Side-chain changes in a nanobody designed against a bacterial nucleotidyltransferase domain

The target is a bacterial nucleotidyltransferase domain-containing protein, or possibly one domain of it. Its site consists of a largely hydrophobic helix face, a neighboring strand and nearby loop residues.

Target sequence: MERLLVQKGGFPSEIRGDIEKIESILIRYGAAKVILYGSLARGDYRADSDIDVCYEGIPDENYFRTVAECLMETQRRVSILDFKSIKGYFKQRILREGKLLYELK

Starting nanobody sequence: QVQLQESGGGLVQPGGSLRLSCAASGFTFSDYYMSWVRQAPGKGLEVVSDINYNGSYTYYADSVRGRFTISRDNAKNTLYLQMNSLKPEDTAVYYCAKLGRDDGRGQSLYRGPGTQVTVSS

This is the structural model for those sequences.
């Protein structure tokens, strides 16, 4: 993928910490890719912005635990989506603006 | 308006059994994974068990596997947790839970007021 890994050090420490927790949880549940999108990926975020991520590779049976754990372990609102369930213009926007956080090689 | 109402908790001796129920309304129950989560005194939330849309897949935390059975009745909009061989460490408030989205603001964990399960030794 031509996208560069997101430099998490460029975010304030609270936001960076929450991103790192979410990434770790997604990897533990089987993610092959983790992609940041929304305001954090665009760079127009605010201190209270949601964390918007999507993933590939997590089995459907892990869905509830994956999202619930992310919600329980972070201080801010999150959106955790399986990329295969994303369609239409929303999918095109993520493909355009998304930033790769993790990819299994 | 999403509503989840748990029932069936109580005081029980170690080795006993309880059956929890959760009546759901305000959403299309069969479209959602459902879960039982619990909170023991002084502890955070723990996912106890999950069930998918039609019950073909279930998950159990290691601490309850083989003792608890999750099930759902989509015709009655009801989630169940059969708890057998109860131990003092199962003492907690048990919540019926679903995931949902607040109007474009990310995801939230929706739960009812909970039902107390106390296993005294």
């Amino acid at each position: 993928m031509e996208r560069l890994l997101v430099q998490k050090g460029g975010f304030p420490s609270e936001i960076r910490g929450d991103i790192e927790k979410i990434e770790s949880i997604l990897i533990r549940y089987g993610a092959a890719k983790v992609i940041l999108y929304g305001s954090l990926a665009r760079g127009d975020y605010r201190a209270d912005s949601d964390i918007d991520v999507c993933y590939e590779g997590i089995p459907d049976e892990n869905y509830f635990r994956t999202v619930a754990e992310c919600l329980m372990e972070t201080q801010r609102r999150v959106s955790i989506l399986d990329f295969k369930s994303i369609k239409g213009y929303f999918k095109q926007r993520i493909l355009r603006e998304g930033k790769l956080l993790y990819e299994l090689k | 308006q999403v509503q989840l109402q748990e029932s069936g908790g109580g005081l029980v001796q170690p080795g006993g059994s309880l059956r929890l129920s959760c009546a759901a309304s305000g959403f299309t129950f069969s479209d959602y994974y459902m879960s039982w989560v619990r909170q023991a005194p002084g502890k955070g939330l723990e996912v106890v068990s999950d069930i998918n849309y039609n019950g073909s897949y279930t998950y159990y935390a290691d601490s309850v596997r083989g003792r608890f059975t999750i099930s759902r009745d989509n015709a009655k909009n009801t989630l169940y947790l059969q708890m057998n061989s109860l131990k003092p460490e199962d003492t907690a408030v048990y919540y019926c839970a679903k995931l949902g989205r607040d109007d474009g603001r990310g995801q939230s964990l929706y739960r009812g007021p909970g039902t107390q399960v106390t296993v005294s030794s």

The target helix presents Tyr63, Phe64, Arg65, Val67, Ala68, Leu71 and Met72, and Arg77 leads into the strand from Val78 to Leu81. Numbering is sequential along each chain, without an antibody scheme. All structures and outcomes here are computed rather than measured, and real binding may differ.

Each variant is made from and compared with the working design, meaning the best so far. Changed residues always belong to the binder, and their contact partners to the target.

Variant 1. Tyr33 to Glu is paired with Gln107 to Thr. In CDR1, Tyr33 rests on Phe64; in CDR3, Gln107 lies against Val67 and Leu71 and hydrogen-bonds to the backbone of Val78 and Ile80. The predicted binding call is a loss. No reliable pose emerges, but a carboxylate plausibly suits the Phe64 ring poorly.

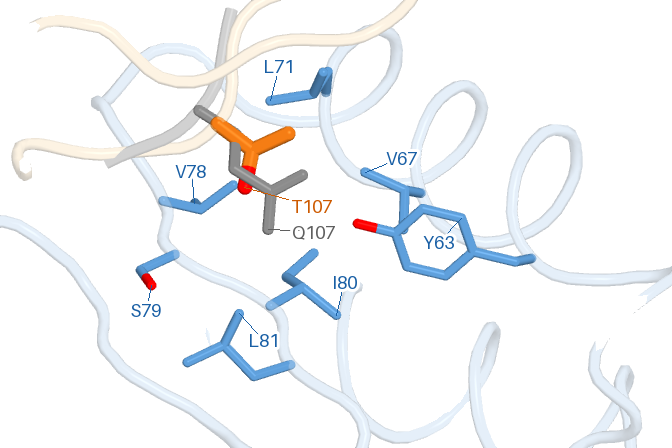
Gln107 to Thr is shown near Val67, Leu71, Val78 and Ile80, with the old side chain gray, the new one orange and target residues blue. Only one of the repeated predictions is pictured each time, with dashes for its possible hydrogen bonds; only those that persist from model to model count as bonds in the text.

Variant 2. Leu99 to Val and Ser108 to Met alter CDR3, where Leu99 contacts Tyr63, Phe64 and Val67, and Ser108 hydrogen-bonds to Arg77. The computed effect on binding is unfavorable. The binder's placement is uncertain; valine may fall short of the helix, and methionine lacks serine's hydroxyl.

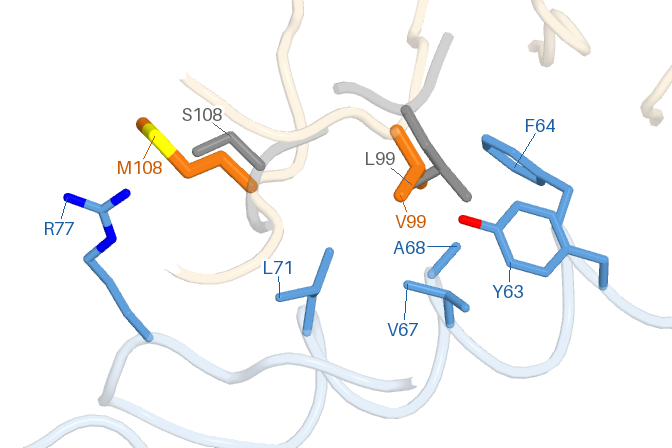
Leu99 to Val and Ser108 to Met appear with target Tyr63, Phe64, Val67 and Arg77.

Variant 3. Lys98 to Leu accompanies Gly106 to Ala in CDR3. Lys98 only grazes Phe64, while Gly106 brushes target Asp50, Val78 and Ser79. The changes leave predicted affinity about the same and are not kept. Ala106 now meets Arg77, and binder Gln107 adds a hydrogen bond to Tyr63 and packing against Ile80. Binder Arg105 loses its contact with Arg77, so the differences may cancel.

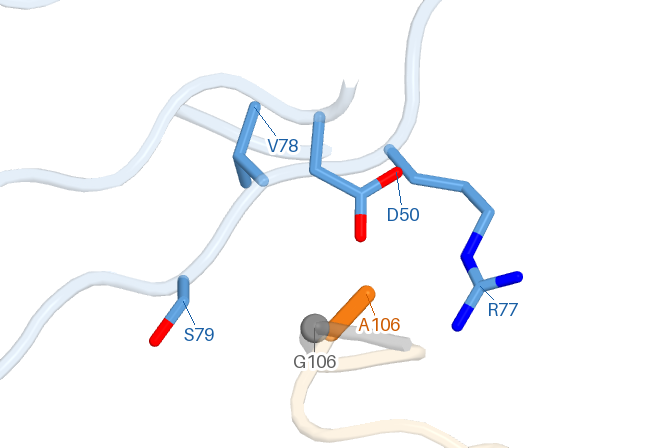
Gly106 to Ala is drawn beside target Asp50, Arg77, Val78 and Ser79.

Variant 4. Asp102 to Asn, Gly106 to Ala and Leu109 to Thr all fall in CDR3. Asp102 forms a salt bridge with Arg77, Gly106 skirts the strand, and Leu109 leans on Phe64. Introducing them brings a large decline in modelled binding, with no dependable pose. Since Ala106 is tolerated in variant 3, the lost charge or lost leucine is the likelier cause.

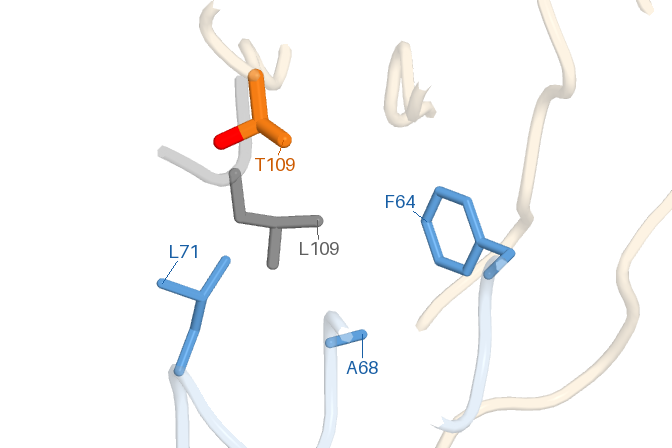
Leu109 to Thr is overlaid on the earlier pose, near target Phe64, Ala68 and Leu71.

Variant 5. Tyr57 to Glu in CDR2 joins Arg105 to Ser in CDR3. Tyr57 lies against Glu61, and Arg105 against the like-charged Arg77. With both installed, the nanobody is expected to be a far inferior binder. Its contacts are unresolved, although repulsion between the new glutamate and target Glu61 is a reasonable explanation.

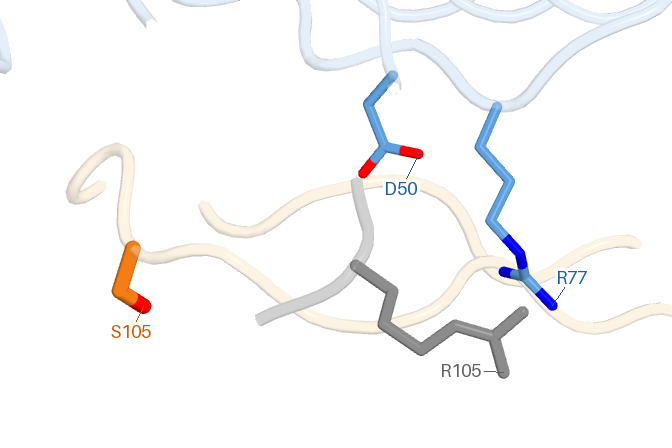
Arg105 to Ser is superimposed on the earlier pose, beside target Asp50 and Arg77.

Variant 6. Arg105 to Ser, Gln107 to Met and Ser108 to Phe replace two partners of Arg77 and the glutamine spanning helix and strand. The computed call for binding is a loss. No clear pose results; the changes may remove useful polar groups or crowd the strand.

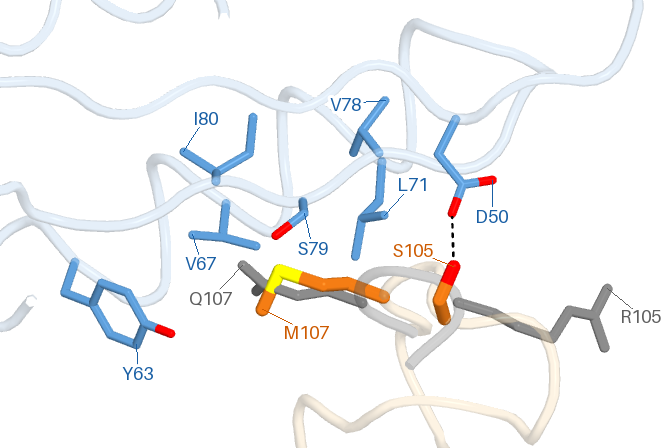
Gln107 to Met and Arg105 to Ser appear with target Asp50, Val67, Leu71 and Val78.

Variant 7. Leu99 to Gly and Asp102 to Gly remove side chains that meet the helix and Arg77, respectively. The modelled effect on binding is strongly unfavorable, and the binder cannot be placed reliably. Lost hydrophobic packing, lost charge pairing and a more flexible CDR3 could each contribute.

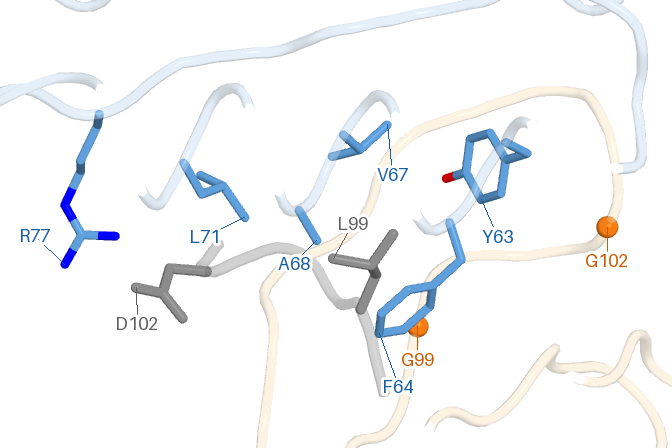
Leu99 to Gly and Asp102 to Gly are overlaid on the earlier pose, with target Tyr63, Phe64, Val67 and Arg77.

Variant 8. Ser35 to Phe, Tyr59 to Asp and Gln107 to Phe involve all three CDRs. Ser35 adjoins Phe64, Tyr59 rests on Arg65, and Gln107 contacts Val67, Leu71 and the strand. The changes sharply decrease predicted affinity. Without a trustworthy pose the cause is open, but either new ring may exceed the available space.

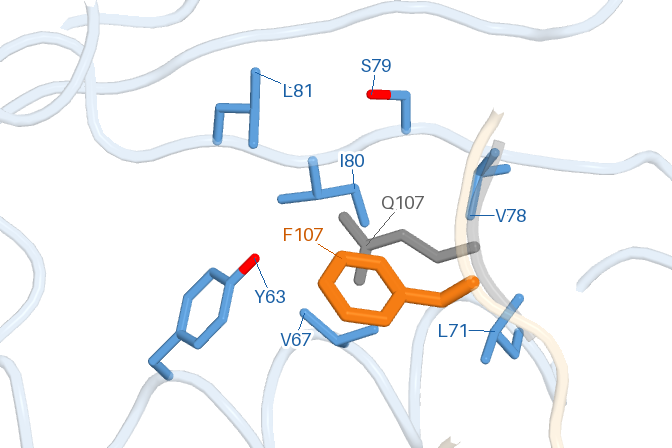
Gln107 to Phe is shown among target Tyr63, Val67, Leu71 and Ile80.

Variant 9. Ala97 to Leu comes with Gln107 to Trp. Ala97, at the base of CDR3, scarcely reaches Phe64, whereas Gln107 touches both helix and strand. Introducing the pair gives a steep decline in expected binding. No settled pose is found, and excess bulk is again a possible reason.

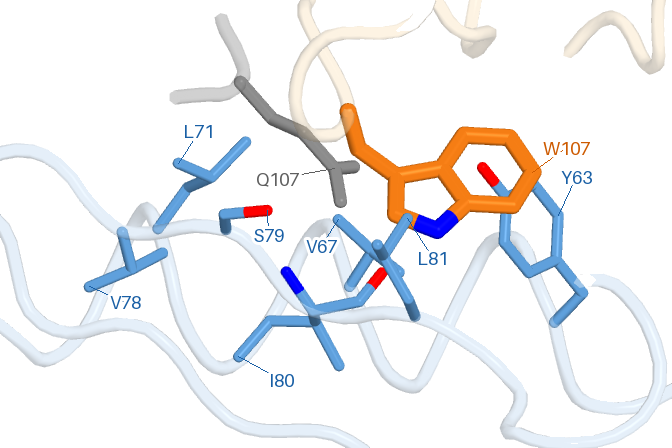
Gln107 to Trp is laid onto the earlier pose, near target Val67, Leu71, Val78 and Ile80.

Variant 10. Tyr57 to Val and Leu99 to Phe change the residues lying on Glu61 and on Tyr63, Phe64 and Val67, respectively. With these installed, the nanobody is predicted to be a much poorer binder. Its placement is doubtful. Taken with variants 2 and 7, this suggests that leucine's shape matters at position 99, though no variant isolates it.

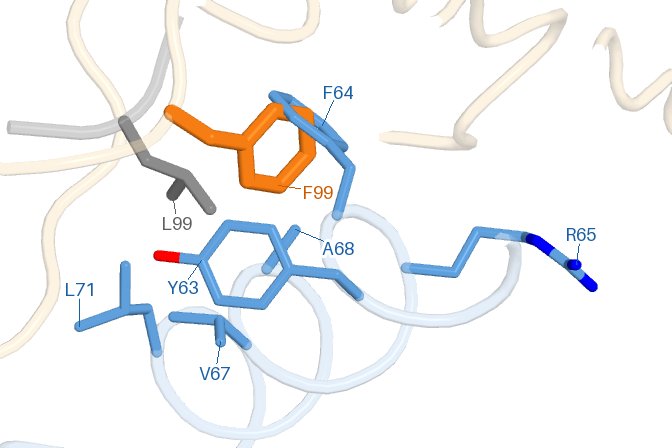
Leu99 to Phe is overlaid on the earlier pose, against target Tyr63, Phe64 and Val67.

Variant 11. Tyr33 to Ile, Tyr57 to Arg and Gln107 to Asn alter the contacts with Phe64, Glu61 and the helix-strand junction, respectively. The predicted binding call is a gain, and this becomes the working design. Ile33 stays on Phe64, Arg57 forms a salt bridge with Glu61, and Asn107 keeps glutamine's contacts while adding Ser79. Elsewhere, binder Val47 reaches Phe64, Asp102 trades its Arg77 salt bridge for contact with Leu81, and Arg105 exchanges packing on Arg77 for a backbone hydrogen bond. The shorter amide may fit the junction better, but credit cannot be assigned to one change.

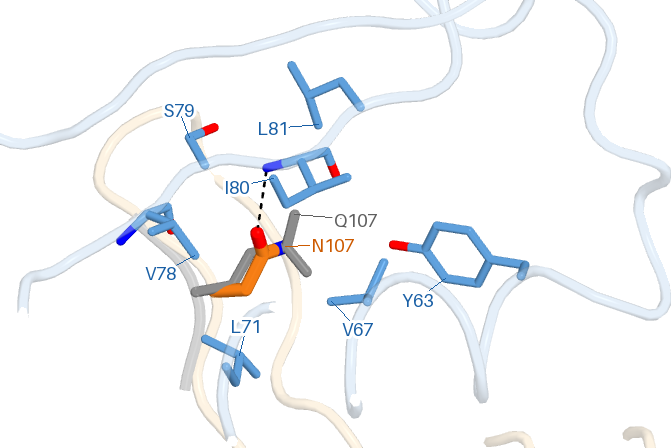
Gln107 to Asn is drawn with target Val67, Leu71, Val78, Ser79 and Ile80.

Variant 12. Ala97 to Asp is combined with Asn107 to Thr. Ala97 sits at the fringe of Phe64, and Asn107 links the helix to the strand backbone. The computed effect on binding is highly unfavorable, with no credible pose. Aspartate may bury a charge, and threonine may not reproduce the amide's hydrogen bonding.

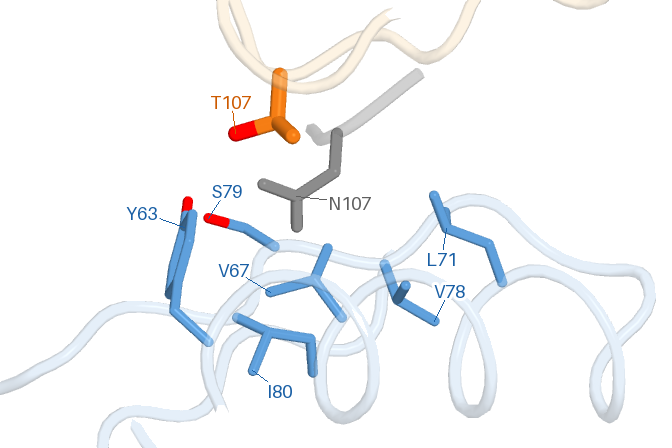
Asn107 to Thr is superimposed on the earlier pose, near target Val67, Leu71, Val78 and Ile80.

Variant 13. Arg57 to Tyr restores the starting residue, alongside Arg105 to Gly. Arg57 pairs with Glu61, and Arg105 makes a backbone hydrogen bond to Arg77. The changes increase predicted affinity and are carried forward. Tyr57 again lies on Glu61, while Gly105 only skims Arg77 and Ser79. Binder Arg101 gains a hydrogen bond to the Ile80 backbone, and Asp102 leaves Leu81 to regain its Arg77 salt bridge. Glycine may let the loop settle while removing a positive charge near Arg77; the Glu61 salt bridge appears dispensable.

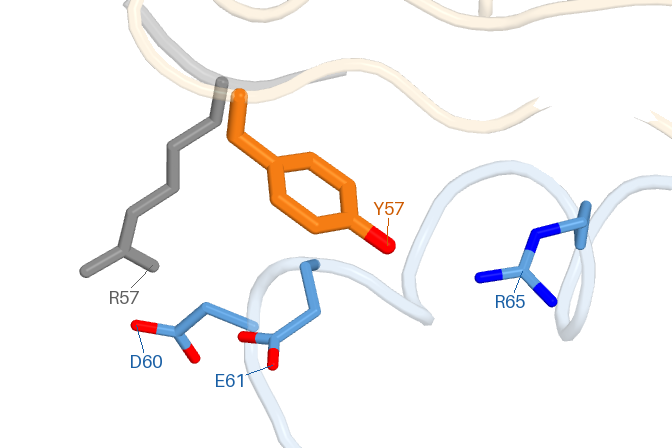
Arg57 to Tyr appears beside target Asp60, Glu61 and Arg65.

Variant 14. Arg101 to Asn and Asp102 to Gly replace neighbors in CDR3. Arg101 hydrogen-bonds to Ser79 and the Ile80 backbone, and Asp102 pairs with Arg77. Introducing both produces a large drop in modelled binding. Neither new residue holds a consistent target contact, probably because both are too short to reach the former partners.

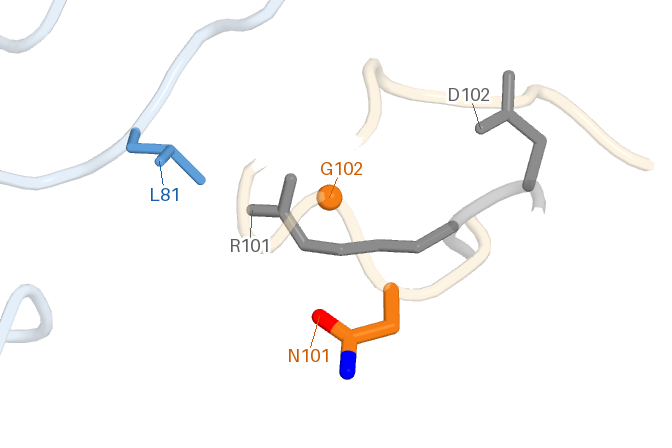
Arg101 to Asn and Asp102 to Gly are shown near target Leu81, with the old binder laid onto the new pose.

Variant 15. Tyr59 to Leu and Asp102 to Ser change the partners of Arg65 and Arg77, respectively. With these in place, a far weaker binder is expected. Leu59 retains Arg65 and adds Glu61, but Ser102 hardly reaches Arg77, and binder Arg101 loses its bond to Ile80. The contacts point toward the missing aspartate, although loss of the tyrosine ring may also matter.

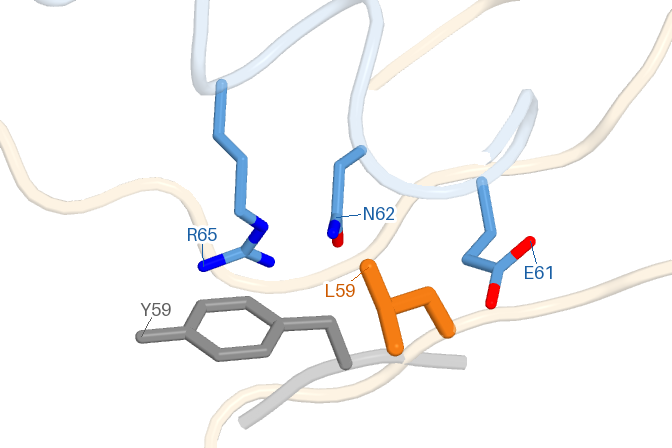
Tyr59 to Leu is drawn with target Glu61, Asn62 and Arg65.

Variant 16. Ser35 to Ile, Gly105 to Ser and Gly106 to Val enlarge three small residues. Ser35 abuts Phe64, and the glycines lightly touch the stretch from Arg77 to Ser79. The computed binding call is a large loss. No firm pose is obtained; isoleucine may crowd Phe64, or the loop may need glycine's flexibility at 105.

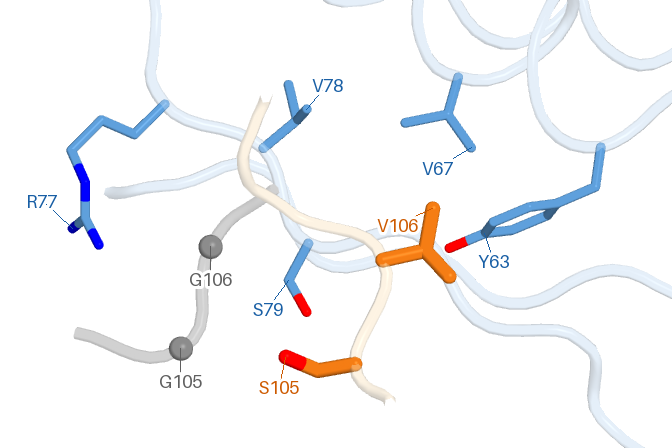
Gly106 to Val and Gly105 to Ser are overlaid on the earlier pose, by target Arg77, Val78 and Ser79.

Variant 17. Gly106 to Ile is paired with Ser108 to Lys. Gly106 makes only glancing contact with Arg77, Val78 and Ser79, as Ser108 now does with Leu71. The predicted effect on binding is favorable, and both changes enter the working design. Ile106 nestles against target Asp50, Arg77 and Val78, and binder Gly105 gains a backbone hydrogen bond to Ser79. Lys108 remains peripheral, so isoleucine filling unused space is the likelier contributor. This also suggests that branching at 106 does not by itself explain variant 16.

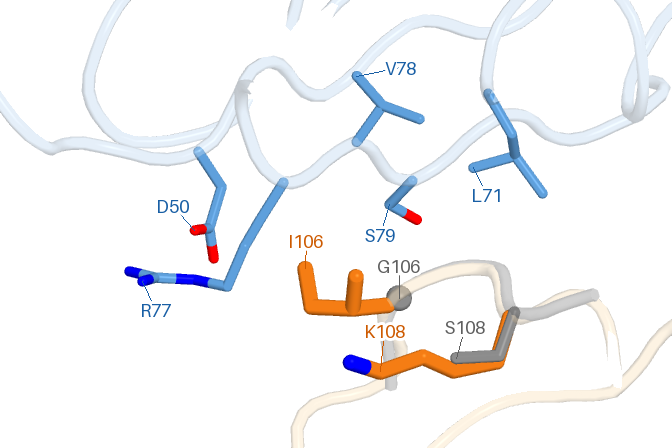
Gly106 to Ile and Ser108 to Lys appear with target Asp50, Leu71, Arg77, Val78 and Ser79.

Variant 18. Ala97 to Leu accompanies Asn107 to Phe. Ala97 just grazes Phe64, while Asn107 contacts Val67 and Leu71 and bonds to the backbone of Val78 and Ile80. The changes greatly decrease predicted affinity and are not kept. The pose is indeterminate; as in variant 9, added bulk and loss of the amide are plausible causes.

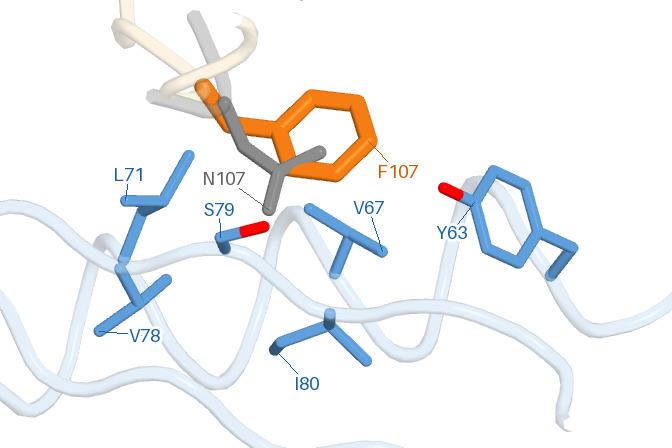
Asn107 to Phe is laid onto the earlier pose, among target Val67, Leu71, Val78 and Ile80.

The best design overall is variant 17, which has a confidently modelled interface and is predicted to bind far better than the start. It carries Tyr33 to Ile, Arg105 to Gly, Gly106 to Ile, Gln107 to Asn and Ser108 to Lys.

Final sequence: QVQLQESGGGLVQPGGSLRLSCAASGFTFSDYIMSWVRQAPGKGLEVVSDINYNGSYTYYADSVRGRFTISRDNAKNTLYLQMNSLKPEDTAVYYCAKLGRDDGGINKLYRGPGTQVTVSS

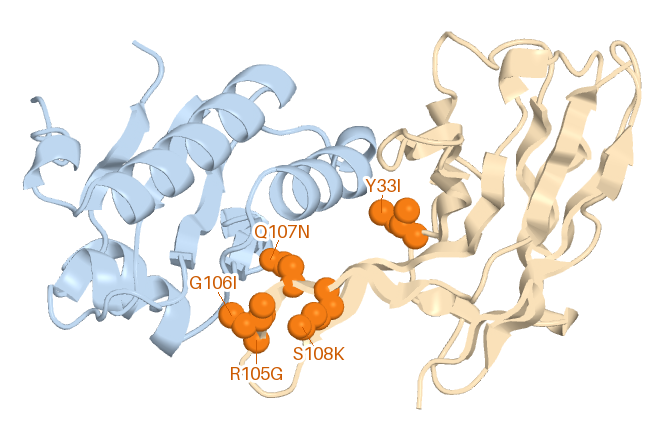
The final complex shows the target in pale blue and the binder in pale orange, with side chains that differ from the start as orange spheres.

On the target helix, the predictions favor a close, mostly aliphatic fit around Phe64, supplied by binder Ile33, Leu99 and Leu109 with a small Ser35. Binder Asp50 also touches Phe64 and forms a salt bridge with target Arg65, which is flanked by binder Val47 and Tyr59. Framework Leu45 covers target Met72. Binder positions 45, 47 and 50 are never varied, so their preferences are untested.

Along the target strand, the predictions favor a hydrogen-bonding CDR3: a long donor at 101 reaching Ser79 and Ile80, glycine at 105, a space-filling isoleucine at 106, and a compact amide at 107, whose backbone pairs with Val78. Binder Asp102 seems worth retaining, since every variant replacing it fares far worse, although its Arg77 salt bridge comes and goes and is not among the final contacts.

The predictions disfavor aromatic bulk or threonine at binder position 107, larger residues at 35 or 97, replacement of Leu99, and new acidic groups beside target Phe64 or Glu61. Because every variant combines changes, these preferences for single positions remain inferences.